# Fitting a nanobody to a bacterial fasciclin domain

The chemical problem at this site was to cover greasy side chains while satisfying the polar groups among them. The target, a fasciclin domain-containing protein from Thiorhodococcus minor, presented a methionine-bearing helix, a stretch of strand and loops with exposed backbone. All structures and outcomes described here were predicted by a structural model and remain unverified by experiment.

Target sequence: MDERLKGKGPYTIFVPLDSAFDQLSEAQRQRLMENDEAMSKLISRHIVSGRIGMTDLMQMDEVETIDGNAVALASGPGPNLRYGGSEVVKGNLAAGNGIVHVVDRVLM

Starting nanobody: QVQLVESGGGSVQAGGSLRLSCAASGYTFSNYLIAWFRQAPGKGDERVAVINLRSGTTNYADSVKGRFTISQDNAKNTVYLQMNSLKPEDTALYYCASVDIDPYQVGYTNWGQGTQVTVSS

Computed backbone of the complex, before any changes:
Amino acid sequence: MDERLKGKGPYTIFVPLDSAFDQLSEAQRQRLMENDEAMSKLISRHIVSGRIGMTDLMQMDEVETIDGNAVALASGPGPNLRYGGSEVVKGNLAAGNGIVHVVDRVLM
Amino acid sequence: QVQLVESGGGSVQAGGSLRLSCAASGYTFSNYLIAWFRQAPGKGDERVAVINLRSGTTNYADSVKGRFTISQDNAKNTVYLQMNSLKPEDTALYYCASVDIDPYQVGYTNWGQGTQVTVSS
Repeated sequence: MDERLKGKGPYTIFVPLDSAFDQLSEAQRQRLMENDEAMSKLISRHIVSGRIGMTDLMQMDEVETIDGNAVALASGPGPNLRYGGSEVVKGNLAAGNGIVHVVDRVLM
Repeated sequence: QVQLVESGGGSVQAGGSLRLSCAASGYTFSNYLIAWFRQAPGKGDERVAVINLRSGTTNYADSVKGRFTISQDNAKNTVYLQMNSLKPEDTALYYCASVDIDPYQVGYTNWGQGTQVTVSS
């Protein structure tokens, strides 16, 4: 009884669209289905500590994911902020005490 | 509809200074960002400076820190980029961008046409 999701965070979560998973190769999907460690690392690549809205992200050059890796943030020339190789397609969705940004690709 | 018009570009010798202006119409100061970007030949876009118009908070790319200063003049509805100690690698098309009012914000949505800066050695 040691983990309480409400007692931790807040978090910022970059959630891929359902269609983003269709872009994975069959080999990539199979690896994730069969390997809990690979899935856990994938999930962790999409989670950042703190509640970080789009206005703040657009002023930053990178964020650190909960597994300690850096993900680049870039803008221009198109309108969408890029999170690594993905684009934010819907930002600032409230989720509990945290925030969700929807992205168009899975960060592998 | 926000319109952004840049001015102040030109040619200058290395070590010189220029001040760019980004004149905006139709925007408000609540929760908005104005940023300066540049695109050098054969390179991707770089955000060189950004200002939060409400808080006054600024951030700069490492390549320009200490040399460039972004500022605002609310009476003139204009954001400036003061560029000092210019180097040949600062040669680029400089353009400004801003954010629309949108509950599902995704990035900068208004972009100016740009003003050319050329720094000769």

Residues are numbered sequentially along each chain, without an antibody numbering scheme. Every replacement was made in the binder, and each mutant was compared with the parent sequence, the best design up to that point.

## The contacts along the target helix

The first mutant combined L33A in CDR1 with T57A in CDR2. Binder Leu33 had rested against target Thr55, Met58 and Gln59, whereas Thr57 only grazed that glutamine. The mutant ranked far lower, with no reliable binding pose. Shortening the leucine probably uncovered the helix, although the two replacements could not be separated.

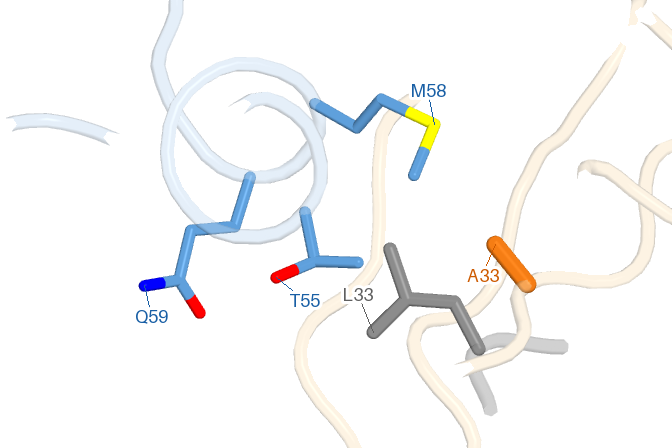
L33A beside target Thr55, Met58 and Gln59, with the old side chain gray, the new one orange and target residues blue. Throughout, dashed lines are the polar contacts of just the one model drawn; the text follows the consensus of the predictions, so the two can differ.

Y104S and Y108M replaced two CDR3 rings. Tyr104 had lain against target Lys90 and Leu93, while Tyr108 touched target Met58 and Ser75 and made a backbone hydrogen bond with Pro79. The calculation strongly disfavored the pair and found no convincing pose. Losing either broad, rigid surface could have contributed.

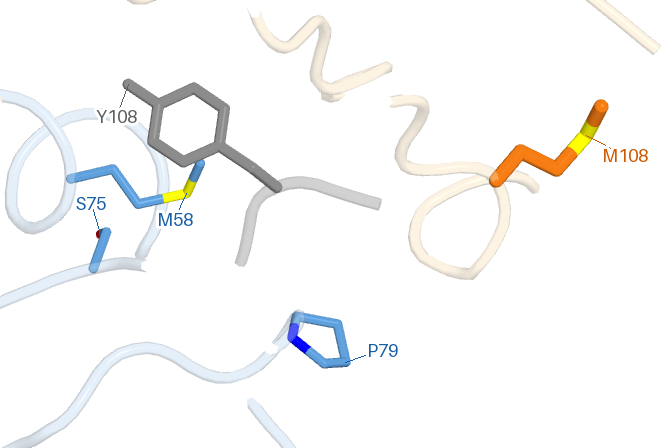
Y108M laid onto the parent's pose, near target Met58, Ser75 and Pro79.

G107I added a branched side chain where the binder's glycine had brushed target Met54, Met58, Pro79 and Leu81. Predicted binding was greatly reduced, and the model could not place the nanobody with confidence. Glycine's light contacts may have concealed a tight space, or a backbone shape that other residues adopt poorly.

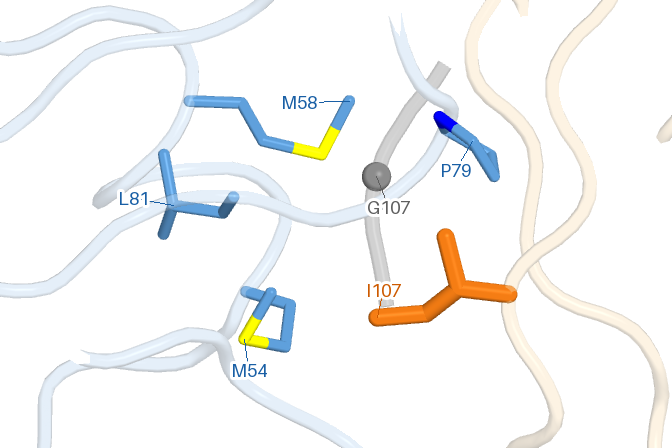
G107I laid onto the parent's pose, among target Met54, Met58, Pro79 and Leu81.

Next came N59D with Y104S. Binder Asn59 had hydrogen-bonded to the backbone of target Gln59, and Tyr104 had covered target Lys90 and Leu93. This mutant came out far behind in the prediction, without a dependable pose. Aspartate lacks asparagine's hydrogen-bond donor and serine offers little packing surface, so either might have been responsible.

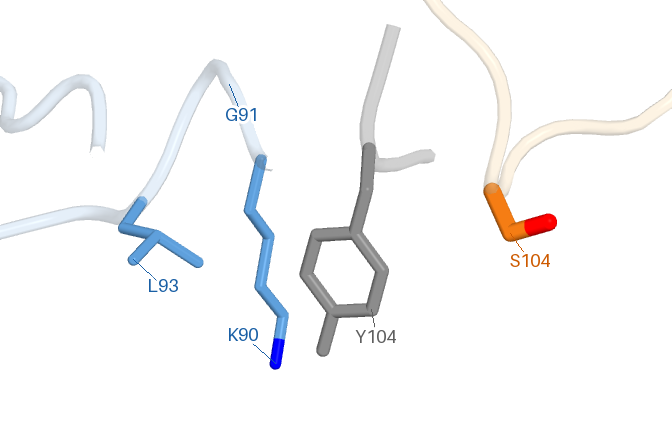
Y104S laid onto the parent's pose, near target Lys90, Gly91 and Leu93.

L33V alone shortened the binder leucine that touched target Thr55, Met58 and Gln59. The mutant was expected to be a much weaker binder, and no credible pose emerged. Since valine is also hydrophobic, leucine's reach or shape seemed to matter.

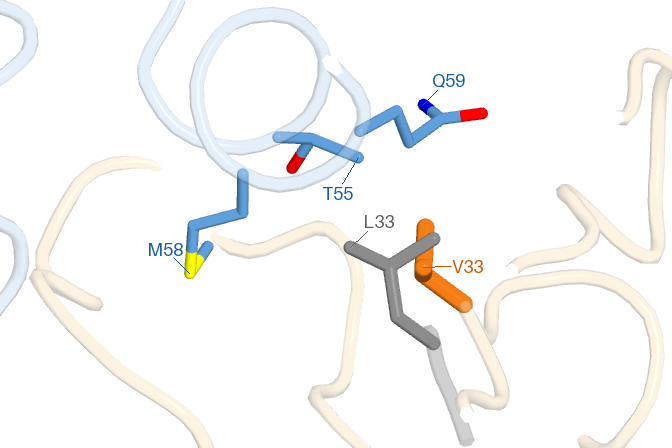
L33V facing target Thr55, Met58 and Gln59.

## CDR3 and the target strand

Y104T was paired with V106R. Binder Tyr104 had contacted target Lys90 and Leu93, while Val106 sat against target Asn80, Val88, Val89 and Lys90, with a backbone hydrogen bond to Leu81. The mutant ranked higher and became the parent sequence. Thr104 retained only the lysine contact. Arg106 kept the backbone bond, lay along target Pro79, Val88 and Val89, and hydrogen-bonded to Asn80. Its long aliphatic stem and polar tip plausibly suited this mixed surface, though this mutant did not isolate it.

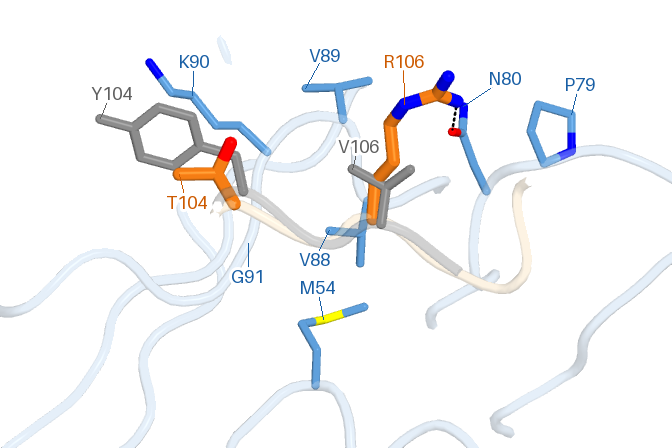
V106R and Y104T near target Pro79, Asn80, Val88, Val89 and Lys90.

T104Y and Q105Y placed two rings side by side. Binder Thr104 had touched target Lys90, while Gln105 contacted target Met54, hydrogen-bonded to Thr55 and paired backbones with Gly91. Predicted binding fell sharply, leaving no trustworthy pose. Tyrosine had occupied position 104 before, which made the new bulk at 105 the likelier problem.

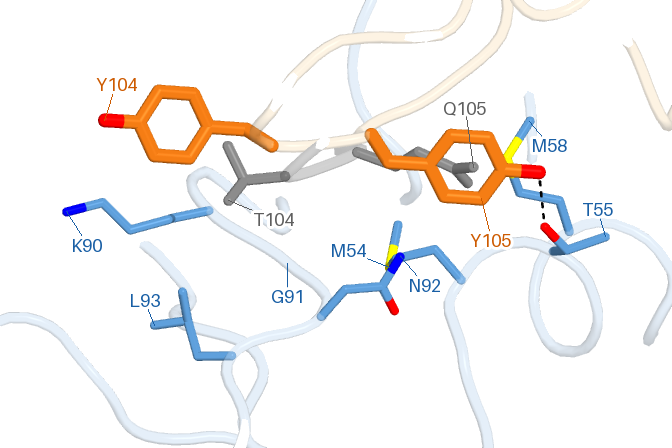
Q105Y and T104Y near target Met54, Thr55, Lys90, Gly91 and Leu93.

Another mutant joined Q105Y to R106V, replacing the glutamine that linked target Met54, Thr55 and Gly91 and the arginine bonded to target Asn80. It ranked far lower. Tyr105 contacted target Met54 and Met58 and hydrogen-bonded to Thr55, while Val106 resumed its original contacts. The bonds to target Gly91 and Asn80 were missing, and the added packing apparently did not compensate.

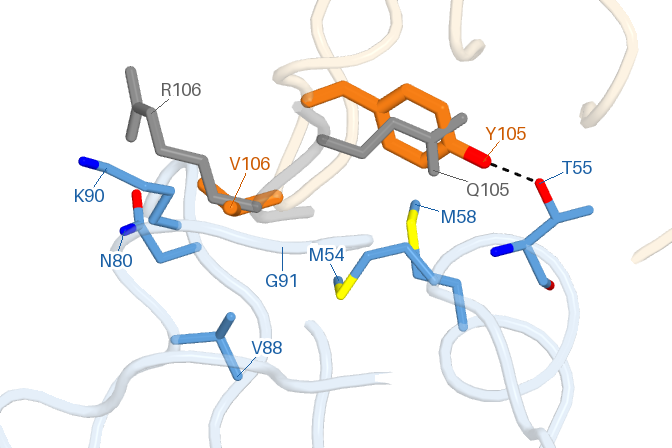
R106V and Q105Y near target Met54, Thr55, Met58, Asn80 and Gly91.

## The rim and center of the helix contact

Y32Q and P103Y altered binder Tyr32, which touched and hydrogen-bonded to target Thr55, and Pro103, which just reached target Asn92. Predicted binding was essentially unchanged, and the parent sequence was kept. Neither new residue made a lasting target contact. The backbone of binder Ile101 gained a hydrogen bond to target Thr55, perhaps offsetting the loss.

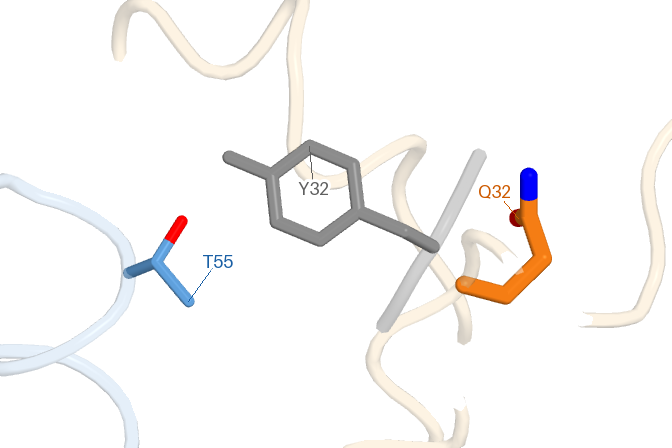
Y32Q beside target Thr55.

G107E came with Y108M. Binder Gly107 had skimmed target Met54, Met58, Pro79 and Leu81, and Tyr108 now touched target Met58 and Ser75 while hydrogen-bonding to the methionine's backbone. The calculation heavily disfavored this mutant and settled on no pose. A charge in cramped, nonpolar surroundings was a plausible cost, as was losing the ring.

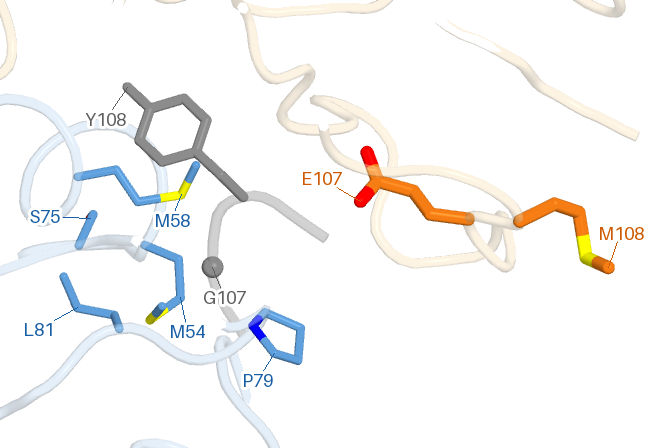
Y108M and G107E laid onto the parent's pose, near target Met54, Met58, Ser75, Pro79 and Leu81.

T104H and Y108I replaced the threonine against target Lys90 and the tyrosine against target Met58 and Ser75. The pair came out far behind in the prediction, with its placement uncertain. Branched isoleucine may have been a poor substitute for a flat ring, but the histidine's effect remained unknown.

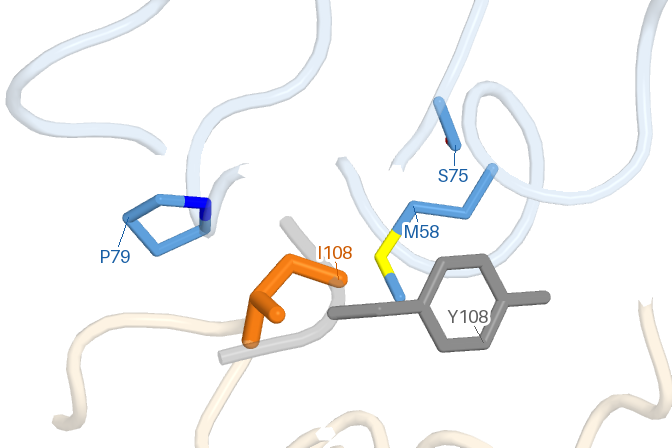
Y108I laid onto the parent's pose, near target Met58, Ser75 and Pro79.

In CDR1, Y32I and L33A removed the tyrosine bonded to target Thr55 and the leucine spanning target Thr55, Met58 and Gln59. Much weaker binding was expected, and no firm pose was found. Position 32 had already tolerated glutamine, so the shortened residue 33 was the stronger suspect.

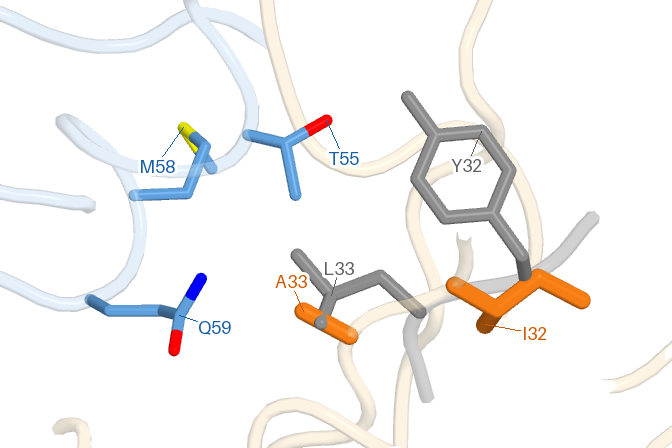
L33A and Y32I beside target Thr55, Met58 and Gln59.

## CDR3 between helix, strand and loop

Q105Y by itself replaced the glutamine that engaged target Met54, Thr55 and Gly91. The mutant ranked far lower. Tyr105 only grazed target Met54 and Gly91, and both hydrogen bonds disappeared. The ring was probably too bulky to let the binder's backbone settle against the strand.

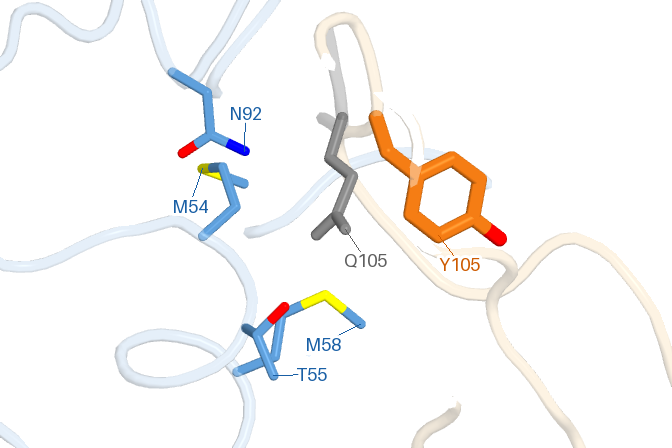
Q105Y near target Met54, Thr55, Met58 and Asn92.

Q105V changed the same glutamine, while Y108F removed the hydroxyl from the ring that touched target Met58 and Ser75. Predicted binding improved, making this the parent sequence. Val105 kept the contact with target Met54 and the backbone bond to Gly91, and Phe108 kept the ring's packing. The hydrogen bonds to target Thr55 and Met58 were lost. Compact nonpolar surfaces may have suited the methionines better, though neither replacement was tested alone.

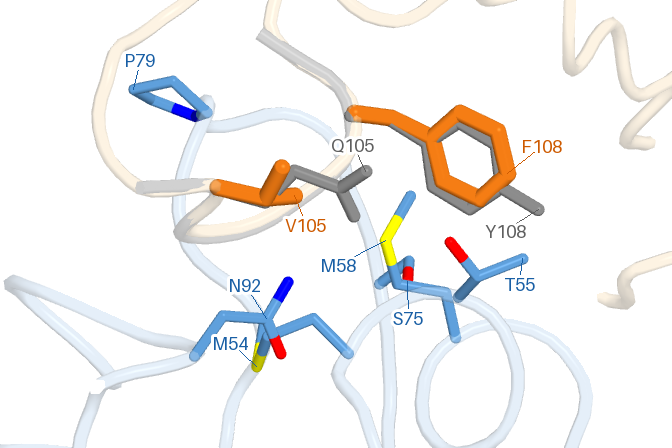
Q105V and Y108F near target Met54, Thr55, Met58 and Ser75.

T104Y was then made alone, where the binder's threonine touched only target Lys90. The calculation favored it, and it was carried forward. Tyr104 reached both target Lys90 and Leu93, probably because its ring could cover the lysine's hydrocarbon stem and the leucine together.

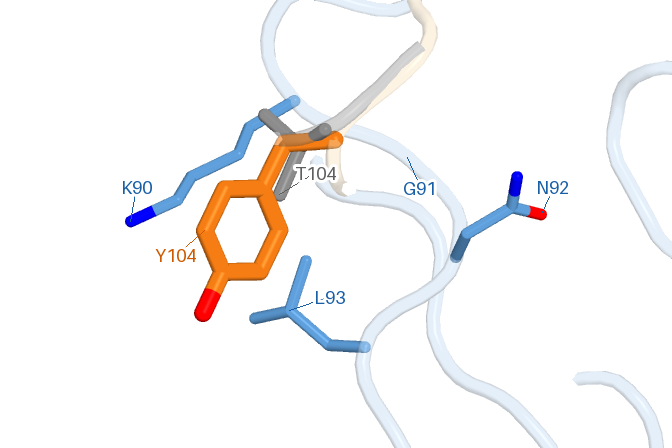
T104Y beside target Lys90, Gly91, Asn92 and Leu93.

I101L accompanied R106V. Binder Ile101 had no persistent target contact, whereas Arg106 lay along target Pro79, Val88 and Val89 and bonded to Asn80. This mutant was expected to bind much more weakly. Leu101 likewise made no steady contact. Val106 kept the backbone bond to target Leu81 but lost the Asn80 bond and Pro79 contact, the likelier source of the drop.

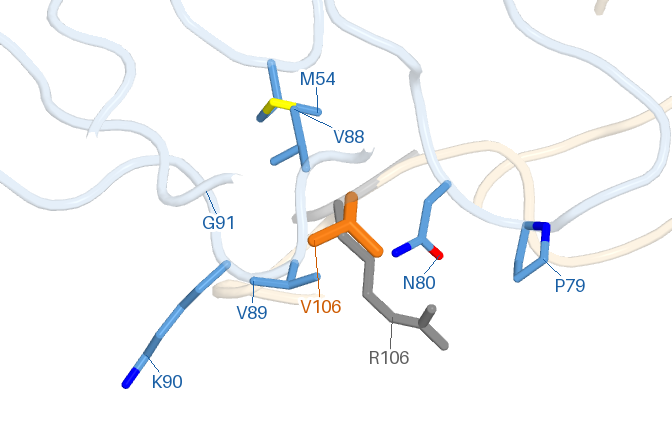
R106V near target Pro79, Asn80, Val88, Val89 and Lys90.

R106V alone removed that same arginine from target Pro79, Asn80, Val88 and Val89. It came out far behind in the prediction. Valine still touched the latter three but made no hydrogen bond to Asn80, and binder Trp111 lost its bond to the backbone of target Gly78. Arginine therefore appeared to help hold this target loop.

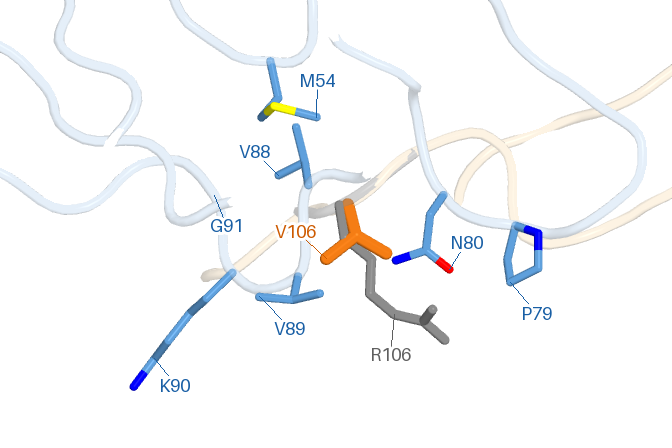
R106V on its own, near target Pro79, Asn80, Val88, Val89 and Lys90.

## What this target wants from a binder

The best design carried Q105V, V106R and Y108F, with Tyr104 restored. It ranked far higher than the starting nanobody, and its interface was predicted with confidence.

Final nanobody: QVQLVESGGGSVQAGGSLRLSCAASGYTFSNYLIAWFRQAPGKGDERVAVINLRSGTTNYADSVKGRFTISQDNAKNTVYLQMNSLKPEDTALYYCASVDIDPYVRGFTNWGQGTQVTVSS

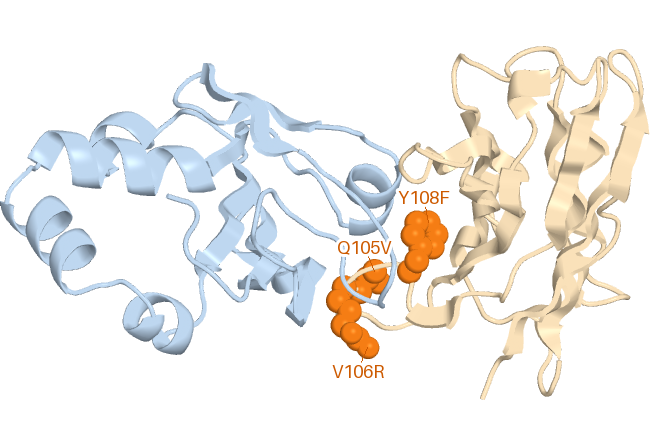
The final complex, with the target pale blue, the binder pale orange and side chains that differ from the start as orange spheres.

The predictions favored an interface carried largely by binder positions 104 to 108. They preferred tyrosine at 104 over target Lys90 and Leu93, a modest side chain such as valine at 105 against target Met54, and arginine at 106 reaching target Asn80. Glycine at 107 and an aromatic ring at 108, against target Met58, completed the segment, which made backbone hydrogen bonds to target Gly91 and Leu81. Outside CDR3, leucine was favored at 33. Framework Arg47 formed a salt bridge with target Asp61, but was never varied.

The calculation argued against shortening binder Leu33, adding bulk at 107, placing tyrosine at 105 or returning 106 to valine. Mutants lacking the ring at 108 were also disfavored, although each carried a second replacement.